# Reworking a minibinder against a DUF3828 domain

A tryptophan stands out at this site, a large aromatic surface set among strands that carry many charged and polar side chains. It belongs to a DUF3828 domain-containing protein from the Telluria group, and the binder is a 72-residue minibinder.

Target: MKRAIPTIVLLSALAANAATQIDSAGELSKPNACTASNKAALRAQLSKSPAADEVWRLTELLLCGARTPANSAYLRSHMPAKITVSNSDTGSEDQTSTVKVDAQLIDTLLGAGEARDAELRDEGNDIVLQYWPNEACVNGRTLRYTKGKWRIVAISDACD

Starting design: ERDWRILRLNLEDIVGEPNLIVLLRRRRGRLSAEVNVNGEAVYIYLRPRGYVHVAFRGIIYKLPKKDVEVLA

Predicted structure:
């Protein structure tokens, strides 16, 4: 089987570097992003980011944060007044909407430990957190570093 | 179950590529790939029932079934 796809392996060689970054997040079939070992692995991927403790705290709250006033206040202080939300079945640059950040939205962002298979991607000034909150859905959260501060700026969710 | 799949995907509406052939490998229980299209990373996930999710620039798209062909 490996020998049957040698020509495609060259395209996958670049993915092998990304796969090394991804393999630390844990197993697919159950909530797993918030174990001590999986959190440590995700945190390590952020260790060279500017303000690494800040972006880790946001990441941890999005995956694992209980719905408490302190956690809600932290998220709110790292969000603009309005954020973009994307829910698209097909690719289009205009599939976004703008929503006001309120307490209900923030409660939906606090992950409460149900996340599985979280991945972090470095996309320039952005870090994209992607995780599966259940077997049917995938959630995307965009964190952007500007003027010395990380902010949650976008949400993108899809379900089967 | 296999640990790999080869798909042909129509990503015209996402990245302008109507005919992407991609090898997906199982990683952490999920068939997925990262590919470069026009210098940008695109992340592709095959769901158990044949749906494909594509992540690009932080947006997650669900491809219509007509835009997914299983080659192997």
């Amino acid at each position: 089987m490996k020998r049957a796809i040698p020509t495609i392996v060259l395209l996958s060689a670049l993915a092998a570097n990304a796969a090394t970054q991804i393999d630390s997040a844990g197993e697919l079939s159950k909530p797993n992003a918030c174990t001590a070992s999986n959190k440590a692995a995700l945190r390590a991927q952020l260790s060279k980011s500017p303000a690494a403790d800040e972006v880790w705290r946001l990441t941890e709250l999005l995956l694992c944060g209980a719905r408490t006033p302190a956690n809600s206040a932290y998220l709110r202080s790292h969000m603009p007044a309005k954020i973009t939300v994307s829910n698209s079945d097909t690719g289009s640059e205009d599939q976004t909407s703008t929503v006001k950040v309120d307490a209900q939205l923030i409660d939906t962002l606090l992950g409460a430990g149900e996340a599985r298979d979280a991945e972090l991607r470095d996309e320039g000034n952005d870090i994209v957190l992607q995780y599966w909150p259940n077997e049917a859905c995938v959630n995307g959260r965009t964190l952007r570093y500007t003027k010395g501060k990380w902010r949650i700026v976008a949400i993108s969710d899809a379900c089967d | 179950e296999r640990d790999w799949r080869i798909l042909r995907l129509n990503l015209e509406d996402i990245v302008g590529e109507p005919n992407l052939i991609v090898l997906l490998r199982r990683r952490r229980g999920r068939l997925s790939a990262e590919v470069n299209v026009n210098g940008e990373a695109v992340y592709i996930y095959l769901r158990p029932r044949g749906y494909v999710h594509v992540a690009f620039r932080g947006i997650i798209y669900k491809l219509p079934k007509k835009d997914v062909e299983v080659l192997a």

The tryptophan is the target's W132. Around it lie acidic residues (D117, E119, E123, D126), the basic R121 and R144, and a small patch that includes V138 and A158. D160 sits at one edge, and the loop running from S88 to D94 at another. The starting binder met this surface mainly with its strands 3 to 6. Structures and outcomes alike are computed: every binding label here rests on how the interface of a predicted structure scored, and nothing was measured.

## 1. Y45W/Y61H

Y45, on the binder's strand 4, hydrogen-bonded to the target's E119, R121 and Q130 and lay against Q130 and W132. Y61, on strand 6, rested on the target's T90.

Y45W/Y61H: a much worse binder, by prediction. The new W45 kept its packing on Q130 and W132 and added V138, but its hydrogen bonds were gone. H61 held no steady contact, and the binder's K62 lost its backbone pairing with S88. The likely reason is that tryptophan supplied bulk without replacing the tyrosine's polar contacts, though the two edits were not separated. The starting design stayed the working design.

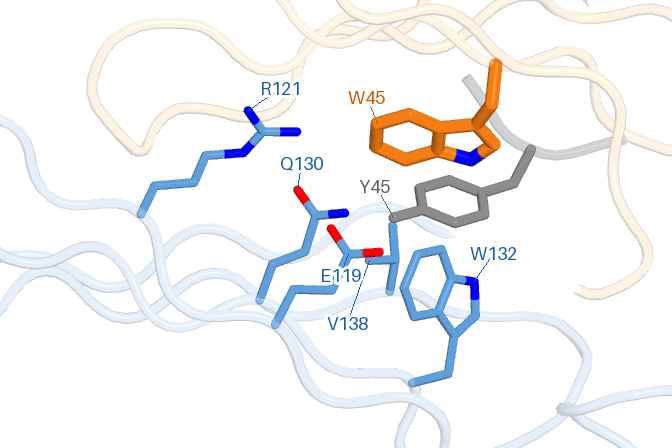
Close-up of Y45W, with the old side chain in gray, the new one in orange and the target's E119, R121, Q130, W132 and V138 in blue. Each close-up shows one of several predicted models, with close polar atoms joined by dashes; the text follows the consensus of the predictions, so the two can differ.

## 2. N36D

N36 sits on the binder's strand 3 and had no steady contact with the target. The edit added a negative charge there.

With N36D in place, the target was predicted to be engaged about as well as by the working design, which was kept. D36 touched nothing on the target either. The pose moved a little and K62 again lost its backbone pairing with S88, with no clear cost. The simplest reading is that this side chain lies outside the interface.

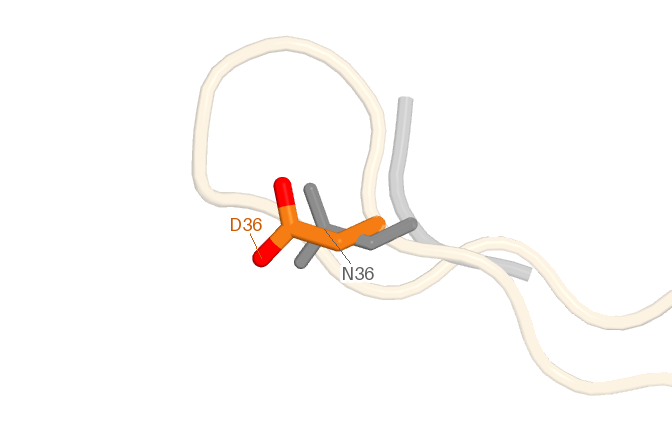
Close-up of N36D, where no target residue is close enough to be drawn.

## 3. W4Y

W4, on the binder's first strand, made no steady contact with the target. The edit exchanged one aromatic side chain for a smaller one.

Swapping in W4Y was predicted to leave a binder that performed much like the working design, so nothing was carried forward. Y4 made no steady contact in its turn. The edit kept an aromatic residue at a position that does not appear to take part in binding.

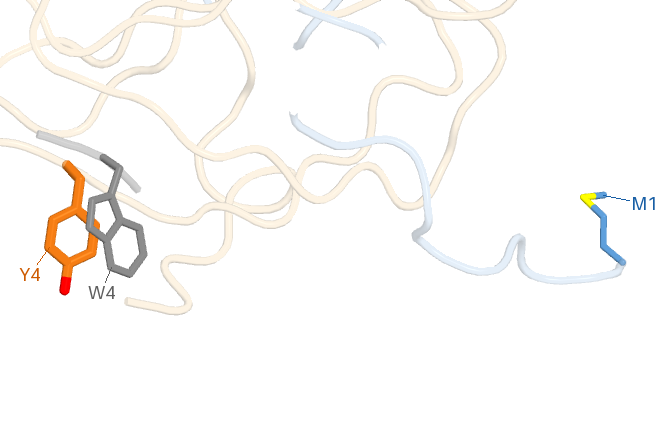
Close-up of W4Y, with the target's M1 drawn.

## 4. R30Y

R30, on the binder's strand 3, packed on the target's L28 and W132 and formed a salt bridge with D117.

The R30Y change seemed to hurt, in the prediction, and the working design stayed as it was. Y30 still lay against L28 and W132, so the packing survived. The salt bridge did not. Tyrosine carries no positive charge to offer D117, and that loss probably accounts for the weaker result.

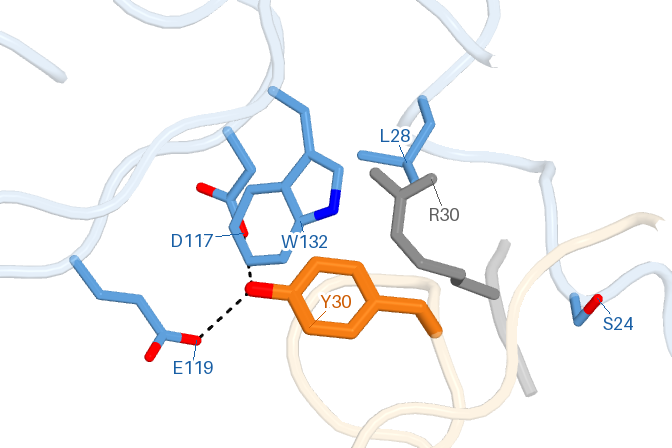
Close-up of R30Y, with the target's S24, L28, D117, E119 and W132 drawn.

## 5. I59T

I59, at the start of the binder's strand 6, made only slight contact with the target's S86 and S156. Threonine is smaller and more polar.

Here I59T was predicted to keep binding about steady, and the edit was not adopted. T59 grazed the same two serines just as lightly. With so little contact before or after, the exchange probably had little to gain or lose.

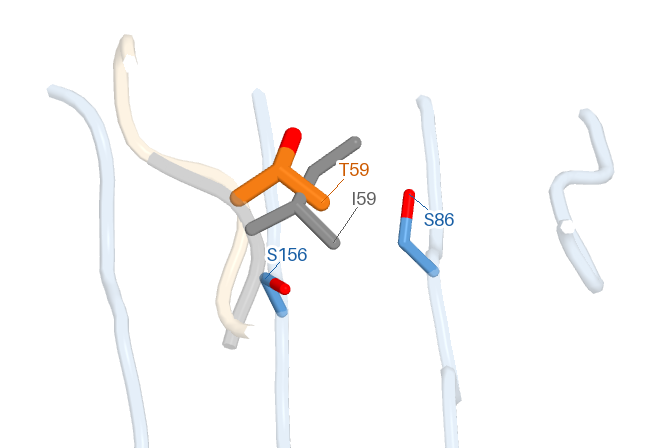
Close-up of I59T, with the target's S86 and S156 drawn.

## 6. Y45L/L63M

This mutant returned to Y45, with its hydrogen bonds to the target's E119, R121 and Q130 and its packing on Q130 and W132. It also changed L63, a loop residue with no steady target contact.

Y45L/L63M: a far worse binder, by prediction. The model gave no trustworthy placement of this mutant on the target, so its new contacts cannot be read. Leucine is greasy but can neither hydrogen-bond through its side chain nor offer an aromatic ring, which may be why it failed at position 45. The pairing with L63M leaves some doubt. The working design was unchanged.

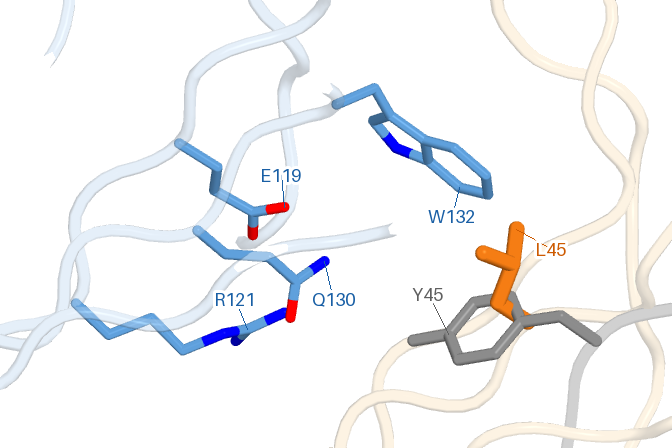
Close-up of Y45L, with the target's E119, R121, Q130 and W132 drawn.

## 7. W4I/Y51H

W4 had no steady target contact. Y51, on the binder's strand 5, packed on the target's D160.

With W4I/Y51H in place, the target was predicted to be engaged about as well as by the working design, which carried on unaltered. I4 made no steady contact, while H51 still packed on D160. The backbone pairing between K62 and S88 disappeared. Histidine is also a flat, polar ring, so it could plausibly stand in for tyrosine here.

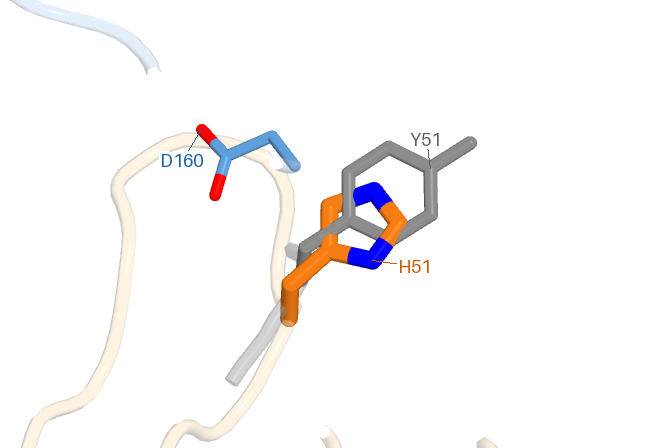
Close-up of Y51H, with the target's D160 drawn.

## 8. R47T

R47, on the binder's strand 4, used its side chain to hydrogen-bond to the backbone of the target's E135. It also packed on D160 and formed a salt bridge with it.

Swapping in R47T was predicted to give a stronger binder, and this mutant became the working design. T47 kept hold of D160 through packing and a hydrogen bond, while the binder's H53 gained packing on C159. Giving up a salt bridge would not normally be expected to help, and the contacts do not fully explain the gain. A shorter side chain may simply fit this edge better.

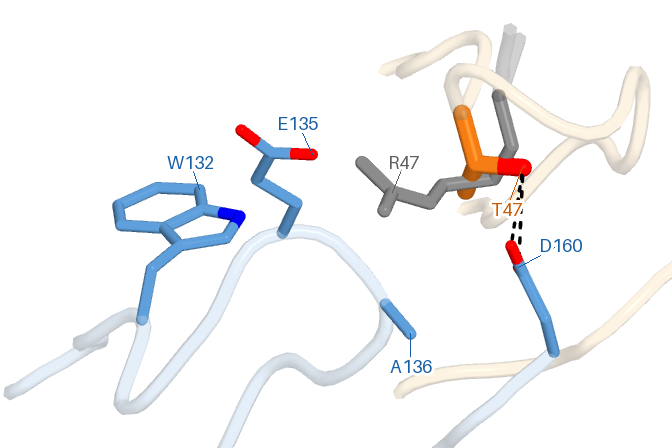
Close-up of R47T, with the target's W132, E135, A136 and D160 drawn.

## 9. R30M/P64E

In the new working design, R30 formed salt bridges with both D117 and E119 of the target and packed on W132. P64, in a binder loop, made slight contact with the target's T90.

The R30M/P64E change seemed to hurt, again as a prediction, and it was dropped. M30 packed on L28 and W132, and E64 settled against T90 and G91. As with tyrosine, packing at position 30 persisted while the positive charge was lost, the probable cause. The share owed to P64E is unknown.

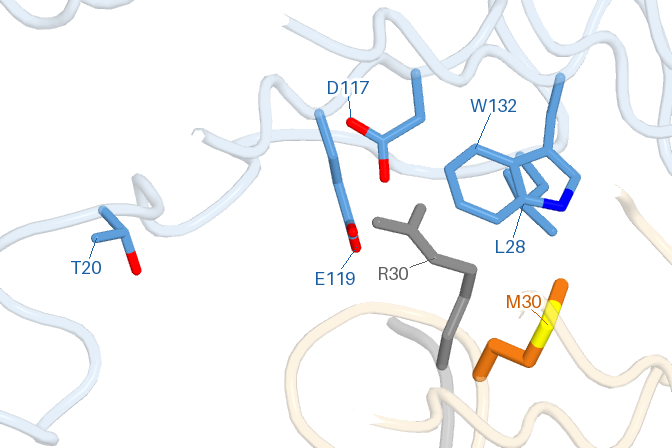
Close-up of R30M, with the target's T20, L28, D117, E119 and W132 drawn.

## 10. L23Y

L23, on the binder's strand 2, had no steady contact with the target. Tyrosine is larger and adds a hydroxyl.

Here L23Y was predicted to hold binding about level, and the working design was retained. Y23 found no steady partner on the target, so the added ring and hydroxyl seem to have had nothing to act on.

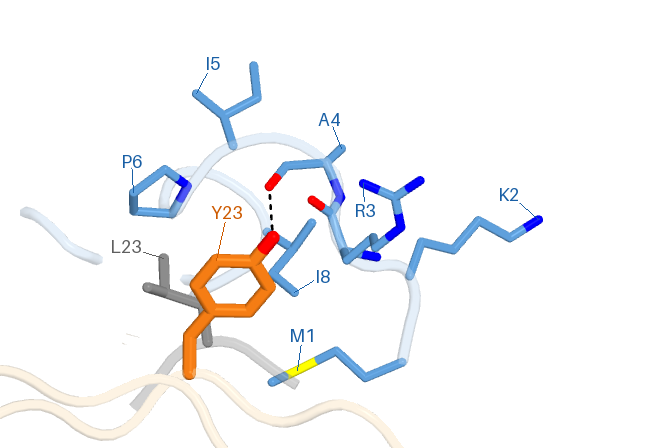
Close-up of L23Y, with the target's M1, K2, R3, A4, I5, P6 and I8 drawn.

## 11. I60S

I60, on the binder's strand 6, packed on the target's Q130, V138, N139, S156 and A158. Its backbone also hydrogen-bonded to S88 and S156.

I60S: a far worse binder, by prediction. No reliable placement on the target came out of the model, so the contacts of S60 are unknown. Serine is small and polar, and it probably could not fill the space that isoleucine had occupied beside V138 and A158. The working design stood.

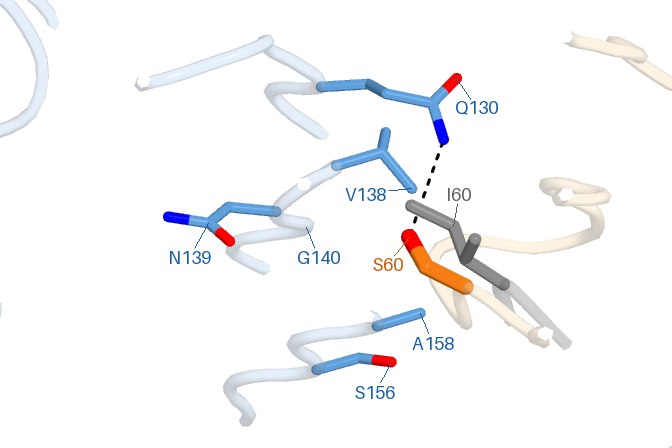
Close-up of I60S, with the target's Q130, V138, N139, G140, S156 and A158 drawn.

## 12. R30S

R30 still bridged to the target's D117 and E119 and packed on W132. Serine shortens the side chain sharply and removes its charge.

With R30S in place, the target was predicted to be engaged far worse than by the working design, which was kept. S30 only grazed W132. Elsewhere, the binder's R27 picked up a salt bridge with E119 and Y61 packed on D94, evidently without making up the difference. Serine gave up both the charge and most of the packing, which may be why the drop was so large.

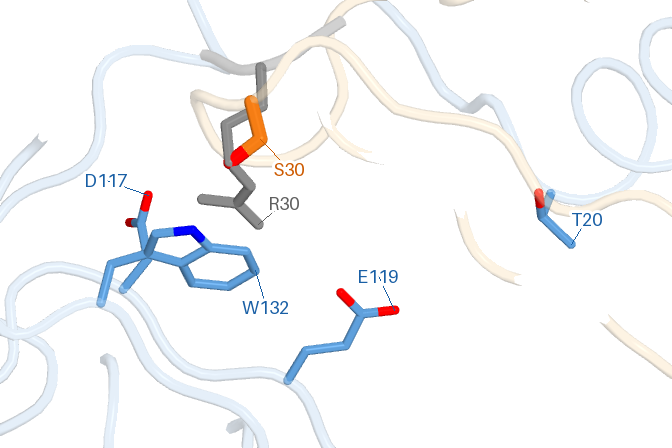
Close-up of R30S, with the target's T20, D117, E119 and W132 drawn.

## 13. E17R

E17, in a binder loop, had no steady contact with the target. The edit reversed its charge.

Swapping in E17R was predicted to leave a binder on a par with the working design, so the edit was not kept. R17 made no steady contact, and H53 lost its packing on C159. Even a full change of charge probably matters little this far from a partner.

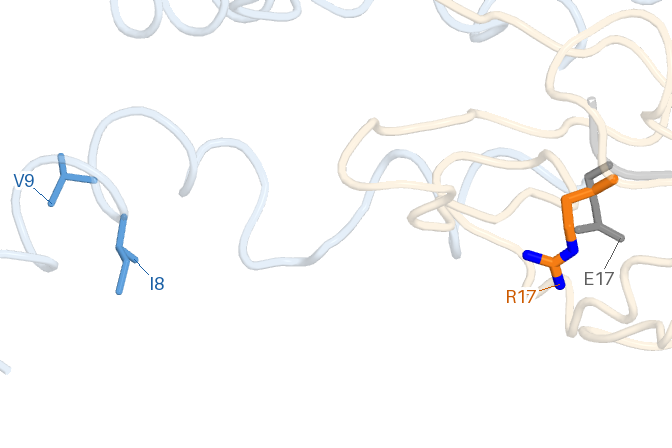
Close-up of E17R, with the target's I8 and V9 drawn.

## 14. G58K/I59K

G58, in the loop before the binder's strand 6, lightly touched the target's V128, T142 and S156. Its neighbor I59 did the same with S86 and S156. Both became lysine.

The G58K/I59K change seemed to help, by prediction, and the double mutant became the working design. K58 packed on E123, D126 and V128 and formed a salt bridge with D126, despite sitting near the like-charged R144. K59 packed on D94 and bridged to it. The binder's D13 and R28 gained packing on S92 and D117, while Y45 lost its hydrogen bond to R121. New positive charges facing acidic residues probably drove the gain, but the two lysines were not tested apart.

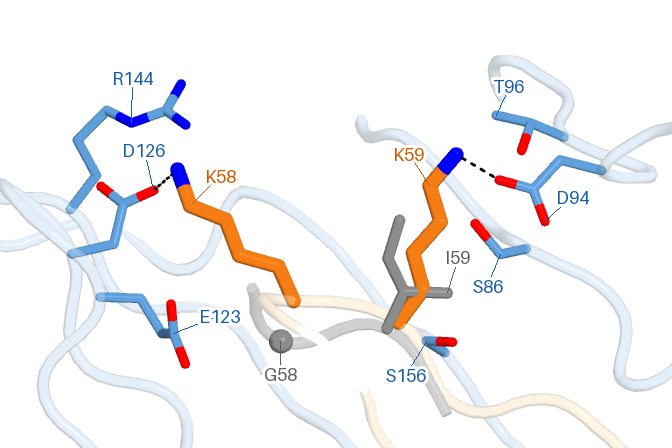
Close-up of G58K and I59K, with the target's S86, D94, T96, E123, D126, R144 and S156 drawn.

## 15. R25M

R25, on the binder's strand 2, had no steady contact with the target. Methionine removes its charge.

Here R25M was predicted to keep binding roughly where it was, and the working design did not change. M25 made no steady contact either. Unlike R30, this arginine had no acidic partner on the target to lose.

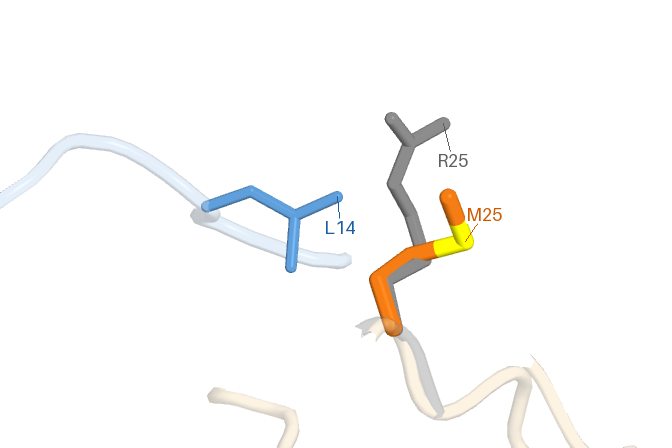
Close-up of R25M, with the old binder laid onto the new pose and the target's L14 drawn.

## 16. E34Y

E34, on the binder's strand 3, had no steady contact with the target. The edit put a bulky aromatic in place of a charged side chain.

E34Y: a far worse binder, by prediction. The model could not settle on a dependable placement for this mutant, and the edit was rejected. The contacts offer no explanation, since E34 touched nothing to begin with.

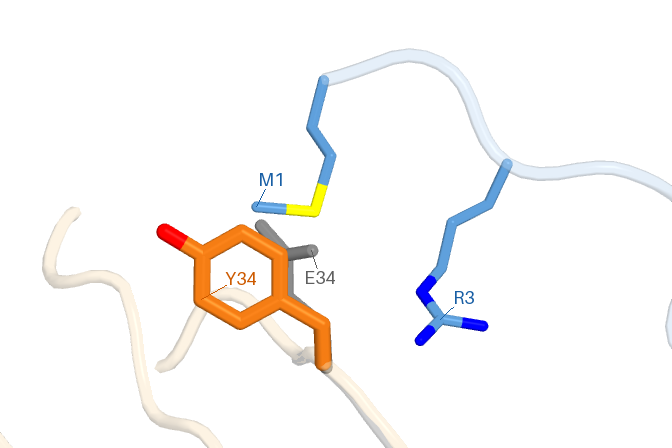
Close-up of E34Y, with the variant laid onto the earlier design's pose and the target's M1 and R3 drawn.

## The final design

The best design overall was the starting binder carrying R47T/G58K/I59K, predicted to bind far better than the start.

Final design: ERDWRILRLNLEDIVGEPNLIVLLRRRRGRLSAEVNVNGEAVYIYLTPRGYVHVAFRKKIYKLPKKDVEVLA

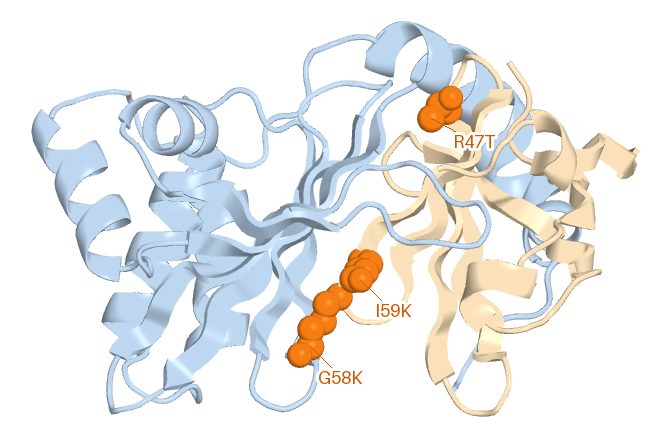
The whole final complex, with the target in pale blue, the binder in pale orange and the side chains that differ from the start as orange spheres.

## What this target wants from a binder

The predictions favor a long, positively charged side chain at position 30, able to reach the target's D117 and E119 while lying on W132. Tyrosine and serine each did worse there alone, as did methionine alongside a second edit. Position 45 favors tyrosine, which combines an aromatic face with polar contacts. Tryptophan and leucine both fell far short, though each came with another change. Position 60 favors a bulky greasy residue such as isoleucine against V138, and serine should be avoided.

At position 47, compact threonine was preferred to arginine beside D160. Lysines at 58 and 59 suit the acidic D126 and D94, a lesson that holds for the pair and not for either alone. Position 51 appears to accept tyrosine or histidine.

The edits tried at positions 4, 17, 23, 25 and 36, away from the target, changed little. E34Y is the warning: a residue without target contacts is not always free to change.